# Design review: a nanobody against a Bacillaceae DUF2188 protein

The nanobody covers a helical face of a DUF2188 domain-containing protein from Bacillaceae, along with an adjoining polar loop. The helices mix hydrophobic side chains with polar and acidic ones. All structures and binding outcomes here are computed, with no affinity measurements behind them.

Target sequence: MPWDMKQYPSAFKQLEAPIKKKAIEIGNAMLDDGYKEHDAIPIAISQAKSWYEDTPKKDIEQFYKHGQMKPSKNREKQSSPTLNERNQLVKERTDGWAVQAEGAQKPSHVYKTKKEAVQRAKEIAKNKGTDVKVQ

Starting nanobody: QVQLQESGGGLVQPGGSLRLSCAASGFNFKKYFLYWVRQAPEKGLEWVSTIHLRGGTTYYKESVKGRFTVSRDNAKNTLYLQMNSLKPEDAAQYYCATIVIYPSGDYQRYRGQGTQVTVSS

In silico complex, binder last:
Amino acid sequence: MPWDMKQYPSAFKQLEAPIKKKAIEIGNAMLDDGYKEHDAIPIAISQAKSWYEDTPKKDIEQFYKHGQMKPSKNREKQSSPTLNERNQLVKERTDGWAVQAEGAQKPSHVYKTKKEAVQRAKEIAKNKGTDVKVQ
Amino acid sequence: QVQLQESGGGLVQPGGSLRLSCAASGFNFKKYFLYWVRQAPEKGLEWVSTIHLRGGTTYYKESVKGRFTVSRDNAKNTLYLQMNSLKPEDAAQYYCATIVIYPSGDYQRYRGQGTQVTVSS
């Protein structure tokens, strides 16, 4: 059974709440990839602490107050071979919001805001007669 | 777009060696831990090894400790798995993987298409 904020490993007990929530999230994804619990625990803690140190406080608070913990089993990505007549994806990245043809290797644009990225994706999709998918 | 592409699999005899590579792009490679998982036919995913973001800390499934070595080259955005003293139970499709955490706090798991390791005489 996946962990949550009510049922988590005792090793997470002393973690500050945002770190604990992130560690649970990362840990559950690791369990889905075939880690055993005792192997996943220290890595999930370490990665959650790195995230906490590297993430602006405002974004940490947004994650803690509003972020949902979701199963990660169906969030895998694999490469796709063709780009012609493809929908446009708006994707959150570590460096902003990317606009990218579905299955492309590189974004065509990266913007600081979601709104800018969606606007650009709509322009491209209109010109090609395809759709926009926001991820 | 995040991409992970494994290579270096093949057929070896028991006791042989292989070196797997994983070429990565589309994310800030040096900021994330990376790991190897494997899947034998009709079996679930099995975690094999993890390397932390700076390459100094490694973790191994007990059954591969001493035989497998995970490493990374952050300048080349490449993850490696050196597999020595291979056994029939190591035969599997091997995948490299990472979990990318976005500024929003959301995350996405990425796994490549894999490379096949076969161990037989």
């Amino acid at each position: 059974m996946p962990w949550d904020m009510k049922q988590y490993p005792s090793a997470f007990k002393q973690l500050e709440a945002p770190i604990k929530k992130k560690a649970i999230e990362i840990g559950n994804a690791m369990l889905d990839d075939g880690y055993k619990e005792h192997d996943a625990i220290p890595i999930a803690i370490s990665q959650a602490k790195s995230w906490y140190e590297d993430t602006p406080k405002k974004d940490i608070e947004q994650f803690y107050k509003h972020g949902q913990m979701k199963p990660s089993k169906n969030r895998e990505k694999q490469s796709s071979p063709t780009l012609n007549e493809r929908n446009q994806l708006v994707k959150e990245r570590t460096d902003g919001w990317a606009v990218q043809a579905e299955g492309a290797q590189k974004p065509s644009h990266v913007y600081k805001t979601k709104k800018e990225a969606v606007q650009r994706a709509k322009e491209i999709a209109k010109n090609k007669g395809t759709d926009v998918k926001v991820q | 777009q995040v991409q992970l592409q494994e290579s270096g699999g093949g057929l070896v005899q028991p006791g042989g060696s292989l070196r797997l590579s994983c070429a990565a792009s589309g994310f800030n490679f040096k900021k994330y831990f990376l790991y190897w998982v494997r899947q034998a036919p009709e079996k679930g995913l099995e975690w094999v090894s993890t390397i932390h973001l700076r390459g100094g800390t490694t973790y191994y499934k007990e059954s591969v400790k001493g035989r497998f070595t995970v490493s990374r080259d952050n300048a080349k955005n490449t993850l490696y798995l050196q597999m020595n003293s291979l056994k029939p139970e190591d035969a599997a499709q091997y995948y490299c993987a990472t979990i990318v955490i976005y500024p929003s706090g959301d995350y996405q798991r990425y796994r490549g298409q894999g490379t096949q390791v076969t161990v037989s005489s």

Numbering is sequential along each chain, not by an antibody scheme. Each trial modifies the baseline, the best design so far.

## Trial 1: p.Ile101Thr + p.Pro103Tyr

Against the starting baseline, p.Ile101Thr + p.Pro103Tyr is predicted to leave binding about unchanged. In CDR3, Ile101 rests against target Lys22 and Trp51, which the smaller threonine only grazes. Binder position 103 makes little contact as either residue. The pose shifts, and the contacts do not explain why the reduced packing costs nothing. Neither swap is kept.

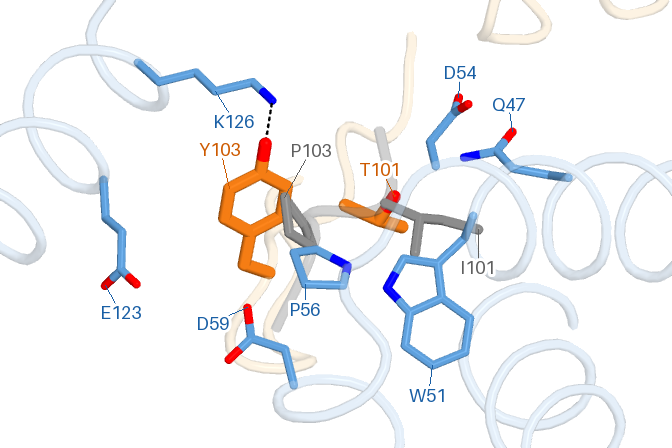
The p.Ile101Thr + p.Pro103Tyr swaps, with old side chains gray, new ones orange, and target residues including Trp51, Asp59 and Lys126 blue. The close-ups each come from a single predicted structure, whose polar contacts are dashed; the text counts only contacts that most of the models share.

## Trial 2: p.Gln108Trp + p.Arg109Tyr

If tested, p.Gln108Trp + p.Arg109Tyr is expected to come out behind the baseline. In CDR3, Gln108 hydrogen-bonds to the backbone of target Arg75, while Arg109 forms salt bridges with target Asp33 and Glu76. The variant cannot be placed reliably, perhaps because neutral aromatics cannot replace that polar network. Both swaps are dropped.

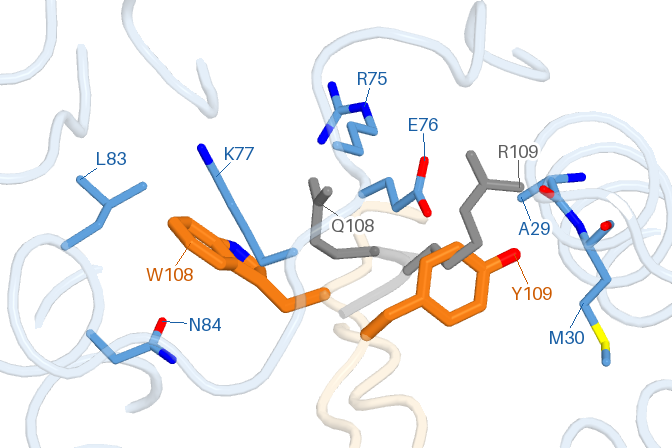
The p.Gln108Trp + p.Arg109Tyr swaps with target Ala29, Arg75, Glu76 and Lys77.

## Trial 3: p.Lys30Ser + p.Leu53Lys

The computed binding call for p.Lys30Ser + p.Leu53Lys is a large gain. In CDR2, Leu53 only brushes target Ser50, whereas lysine forms salt bridges with target Glu53 and Asp54. Position 30 in CDR1 has no stable contact before or after. The new charge pairing is therefore the likelier cause, although neither swap is tried alone. Both enter the baseline.

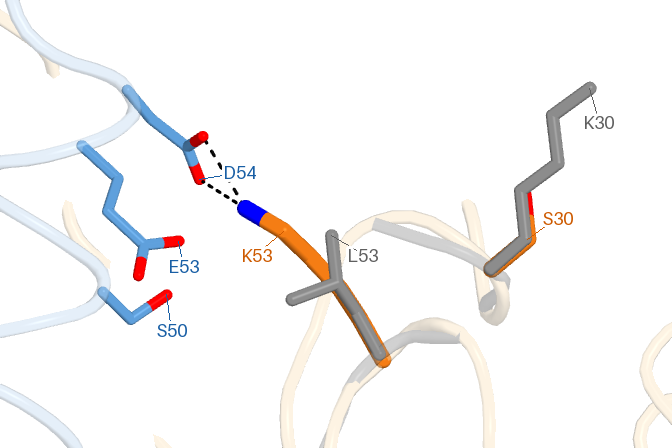
The p.Lys30Ser + p.Leu53Lys swaps with target Ser50, Glu53 and Asp54, the old binder overlaid on the new pose.

## Trial 4: p.Lys53His + p.Arg109Tyr

Relative to the baseline, p.Lys53His + p.Arg109Tyr sharply lowers predicted affinity. Binder Lys53 pairs with target Glu53 and Asp54, and binder Arg109 with target Asp33. Their largely neutral replacements yield no dependable pose. Losing positive charge at two acidic sites is a plausible cause, but the effects cannot be separated. The baseline stands.

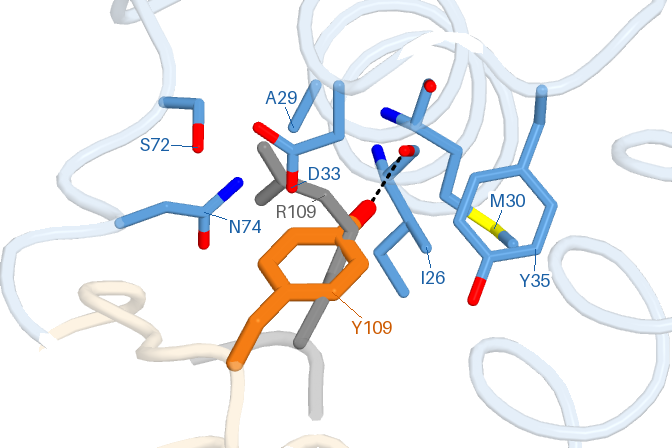
The p.Arg109Tyr swap with target Ala29, Asp33 and Asn74.

## Trial 5: p.Tyr110His

According to the prediction, p.Tyr110His makes the binder no better or worse at holding the target. Both rings lie against target Lys77, suggesting that this CDR3 contact does not require tyrosine. Tyr110 stays.

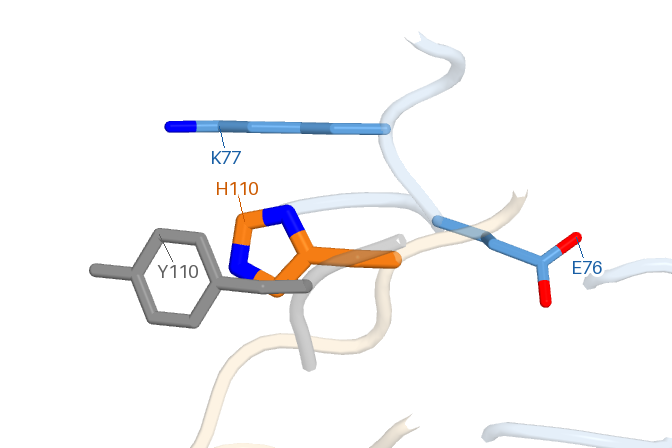
The p.Tyr110His swap with target Glu76 and Lys77.

## Trial 6: p.Ile101Phe

Compared with the baseline, p.Ile101Phe produces tighter modelled binding. Isoleucine at this CDR3 position packs only against target Trp51, while phenylalanine also reaches target Ile26 and Gln47. The larger ring probably fills this partly hydrophobic patch better. CDR1 gains contacts too, although binder Tyr107 and Gln108 lose some. Phe101 is carried forward.

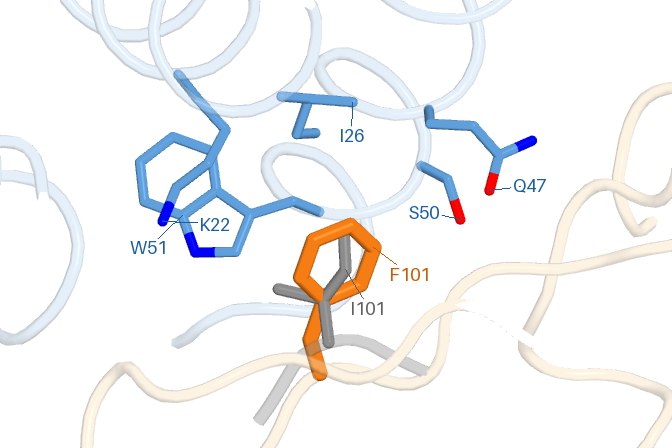
The p.Ile101Phe swap with target Ile26, Gln47 and Trp51.

## Trial 7: p.Lys53Leu + p.Pro103Gly

Against the baseline, p.Lys53Leu + p.Pro103Gly is predicted to leave a much poorer binder. Leucine cannot keep the salt bridge from binder Lys53 to target Glu53. Binder Pro103 has no lasting target contact, but glycine could loosen CDR3. No trustworthy pose emerges, and either swap may contribute. Both are discarded.

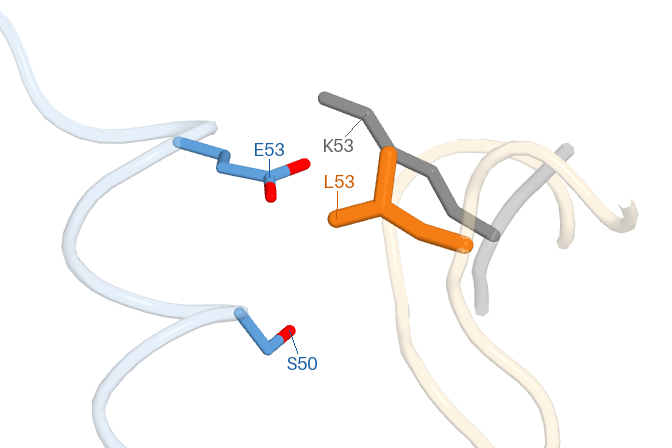
The p.Lys53Leu swap with target Ser50 and Glu53, the variant overlaid on the earlier pose.

## Trial 8: p.Phe101Val

If tested, p.Phe101Val is expected to fall far behind the baseline. Valine still meets target Trp51 but gives up Ile26 and Gln47, and nearby binder Ile99 also loses target Ile26. This supports the inference that reach matters here, beyond hydrophobicity alone. Phe101 stays.

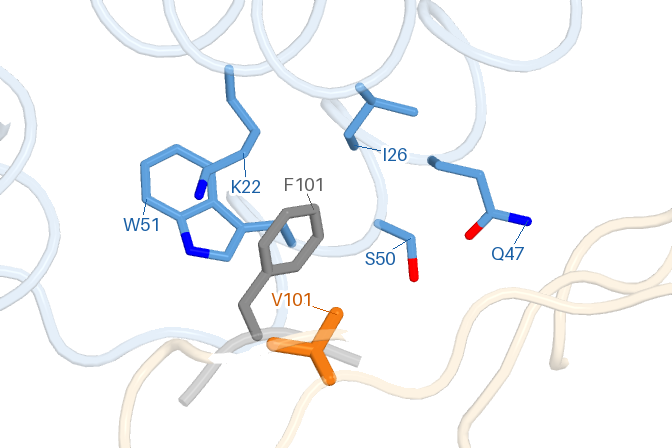
The p.Phe101Val swap with target Ile26, Gln47 and Trp51.

## Trial 9: p.Phe33Pro + p.Tyr110Phe

The computed binding call for p.Phe33Pro + p.Tyr110Phe is a loss. In CDR1, Phe33 lies along target Ser46, Lys49, Ser50 and Glu53, and its backbone hydrogen-bonds to Ser50. Proline keeps only the Ser50 packing, and binder His52 loses its hydrogen bond to target Glu53. Binder position 110 still meets target Lys77, making proline the likelier cause. Neither swap is kept.

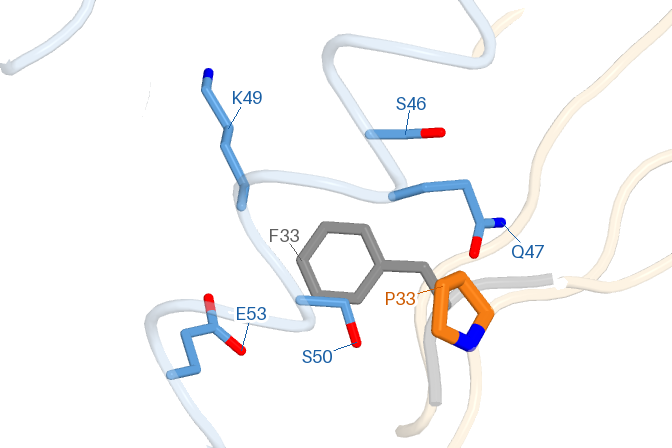
The p.Phe33Pro swap with target Ser46, Lys49, Ser50 and Glu53.

## Trial 10: p.Tyr35Asp + p.Tyr110Asp

Relative to the baseline, p.Tyr35Asp + p.Tyr110Asp greatly lowers predicted affinity. Binder Tyr35, in CDR1, covers target Ile43 and Gln47, while binder Tyr110 meets target Lys77. The variant adopts a different pose, its Asp35 hydrogen-bonding to the target's own Tyr35 and its Asp110 skimming target Ser79 to Pro81. Short, charged side chains probably cannot replace the rings' packing, though each swap's share is unknown. Both are dropped.

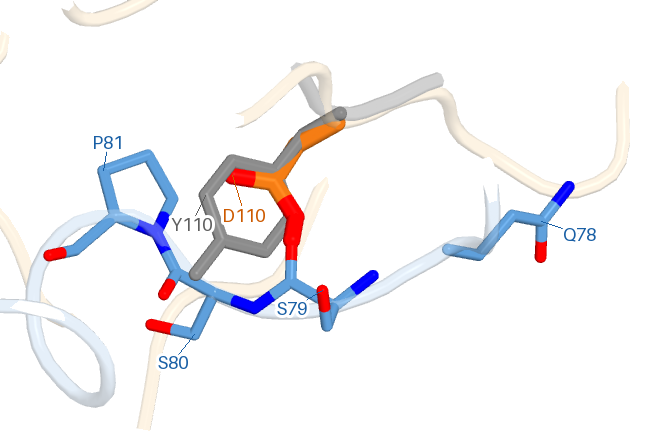
The p.Tyr110Asp swap with target Gln78 to Pro81, the old binder overlaid on the new pose.

## Trial 11: p.Thr50Ser

According to the prediction, p.Thr50Ser makes the binder worse at holding the target. Thr50 in CDR2 sits against target Ser46, which serine scarcely reaches, and binder Ile99 loses contact with target Ile26. Threonine's extra methyl group appears to supply useful packing. Thr50 stays.

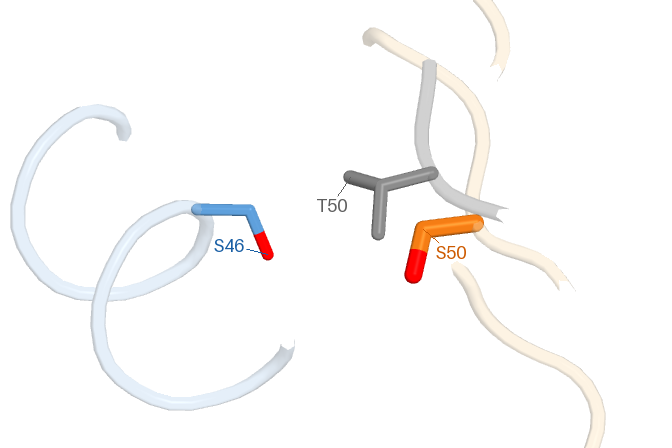
The p.Thr50Ser swap with target Ser46.

## Trial 12: p.Asp106Gln

Compared with the baseline, p.Asp106Gln produces roughly equivalent modelled binding. Asp106 in CDR3 forms salt bridges with target Lys70 and Lys73, whereas glutamine finds no regular partner. Those bridges may be worth little, or new contacts from binder Tyr107 and Arg109 may offset their loss. Asp106 stays.

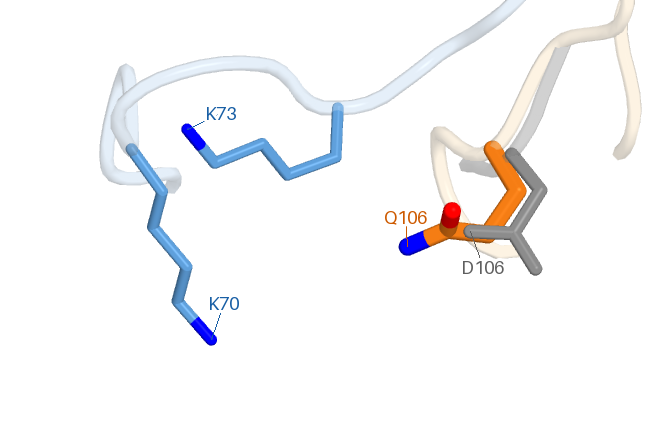
The p.Asp106Gln swap with target Lys70 and Lys73.

## Trial 13: p.Phe33Asp + p.Tyr107Phe

Against the baseline, p.Phe33Asp + p.Tyr107Phe is predicted to give a better binder. In CDR1, aspartate trades phenylalanine's broad packing for hydrogen bonds to target Gln47 and Ser50. In CDR3, Tyr107 packs only against target Glu25, while phenylalanine adds target Ile26 and Ala29 and a hydrogen bond from its backbone to target Asn74. Binder Lys53 also gains contacts with target Ser50 and Asp54.

Aspartate may suit the polar stretch of helix, and a ring without a hydroxyl the nonpolar patch, but neither swap is isolated. Both enter the baseline.

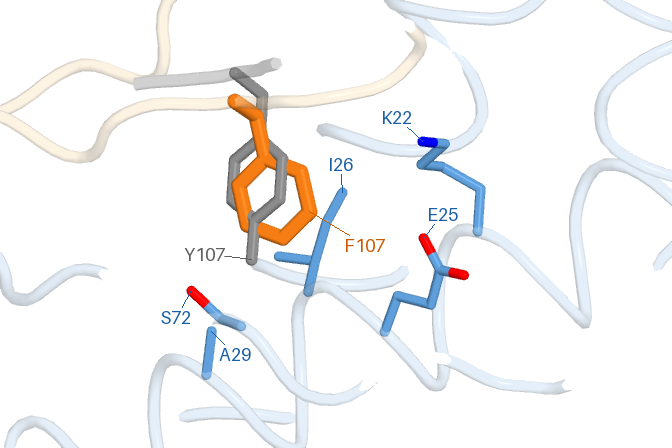
The p.Tyr107Phe swap with target Glu25, Ile26 and Ala29.

## Trial 14: p.Tyr110Phe

If tested, p.Tyr110Phe is expected to come out about level with the baseline. Either ring rests on target Lys77, so the hydroxyl seems dispensable. This also points toward proline as the liability in trial 9. Tyr110 stays.

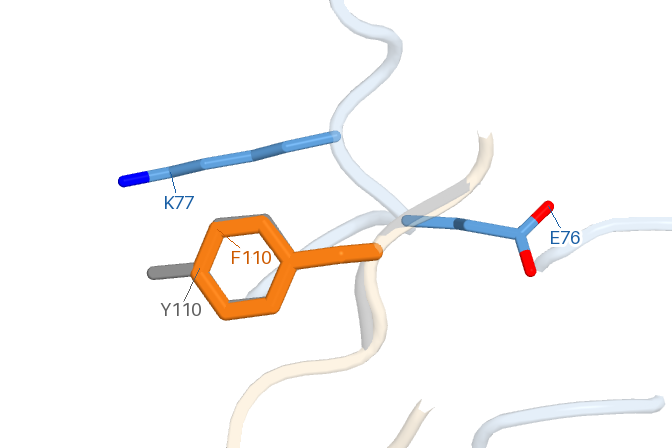
The p.Tyr110Phe swap with target Glu76 and Lys77, the old binder overlaid on the new pose.

## Trial 15: p.Tyr35Asn + p.Arg109Tyr

The computed binding call for p.Tyr35Asn + p.Arg109Tyr is a large loss. Asparagine hardly reaches target Ile43 and Gln47, which binder Tyr35 covers. Binder Arg109 pairs with target Asp33 and hydrogen-bonds to target Ser72, Asn74 and Lys77; its replacement instead engages target Tyr35 in a shifted pose. Both the lost packing and the lost polar network may matter. Neither swap is kept.

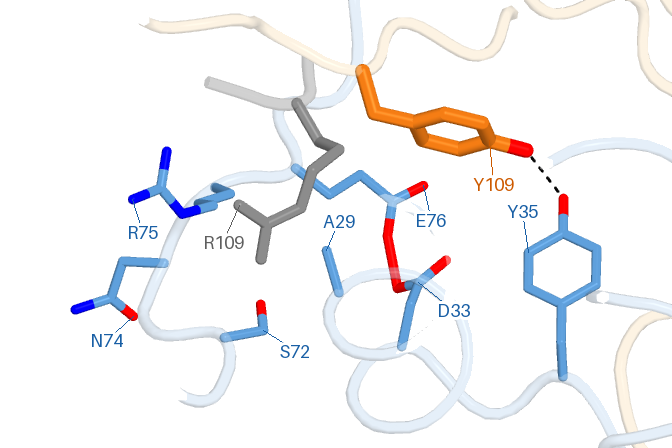
The p.Arg109Tyr swap with target Asp33, Tyr35, Ser72 and Asn74.

## The final design

The best design comes from trial 13 and carries p.Lys30Ser + p.Phe33Asp + p.Leu53Lys + p.Ile101Phe + p.Tyr107Phe. It is predicted to bind far better than the start, and its interface is modelled with confidence.

Final nanobody: QVQLQESGGGLVQPGGSLRLSCAASGFNFSKYDLYWVRQAPEKGLEWVSTIHKRGGTTYYKESVKGRFTVSRDNAKNTLYLQMNSLKPEDAAQYYCATIVFYPSGDFQRYRGQGTQVTVSS

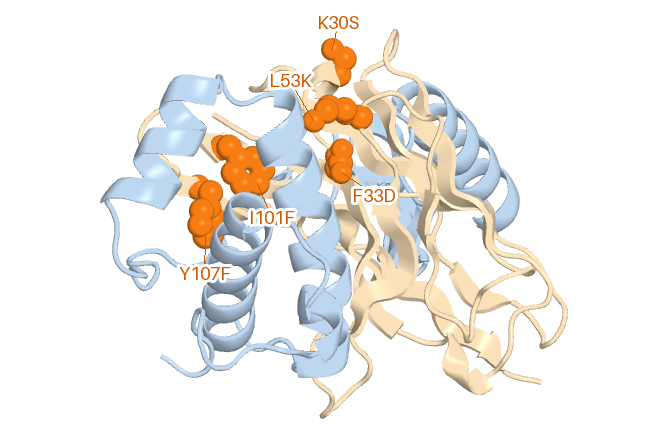
The final complex, with the target pale blue, the binder pale orange, and side chains that differ from the start as orange spheres.

## What this target wants

The predictions favor a large aromatic at binder position 101, spanning target Ile26, Gln47 and Trp51, and threonine over serine at binder position 50. Single swaps support both choices.

They also favor positive charge facing two acidic sites: binder Lys53 at target Glu53 and Asp54, and binder Arg109 at target Asp33. The preferred design adds ring packing from its Tyr35 and Phe107 and hydrogen bonds from its Asp33. All of these preferences are inferred from paired swaps. Binder position 110 accepts tyrosine, histidine or phenylalanine, and position 106 tolerates losing its charge.

In the binder, the predictions argue against valine at 101 and serine at 50. With less certainty about individual causes, they also disfavor neutral residues at 53, aromatics at 108 and 109, short polar side chains at 35, proline at 33 and aspartate at 110.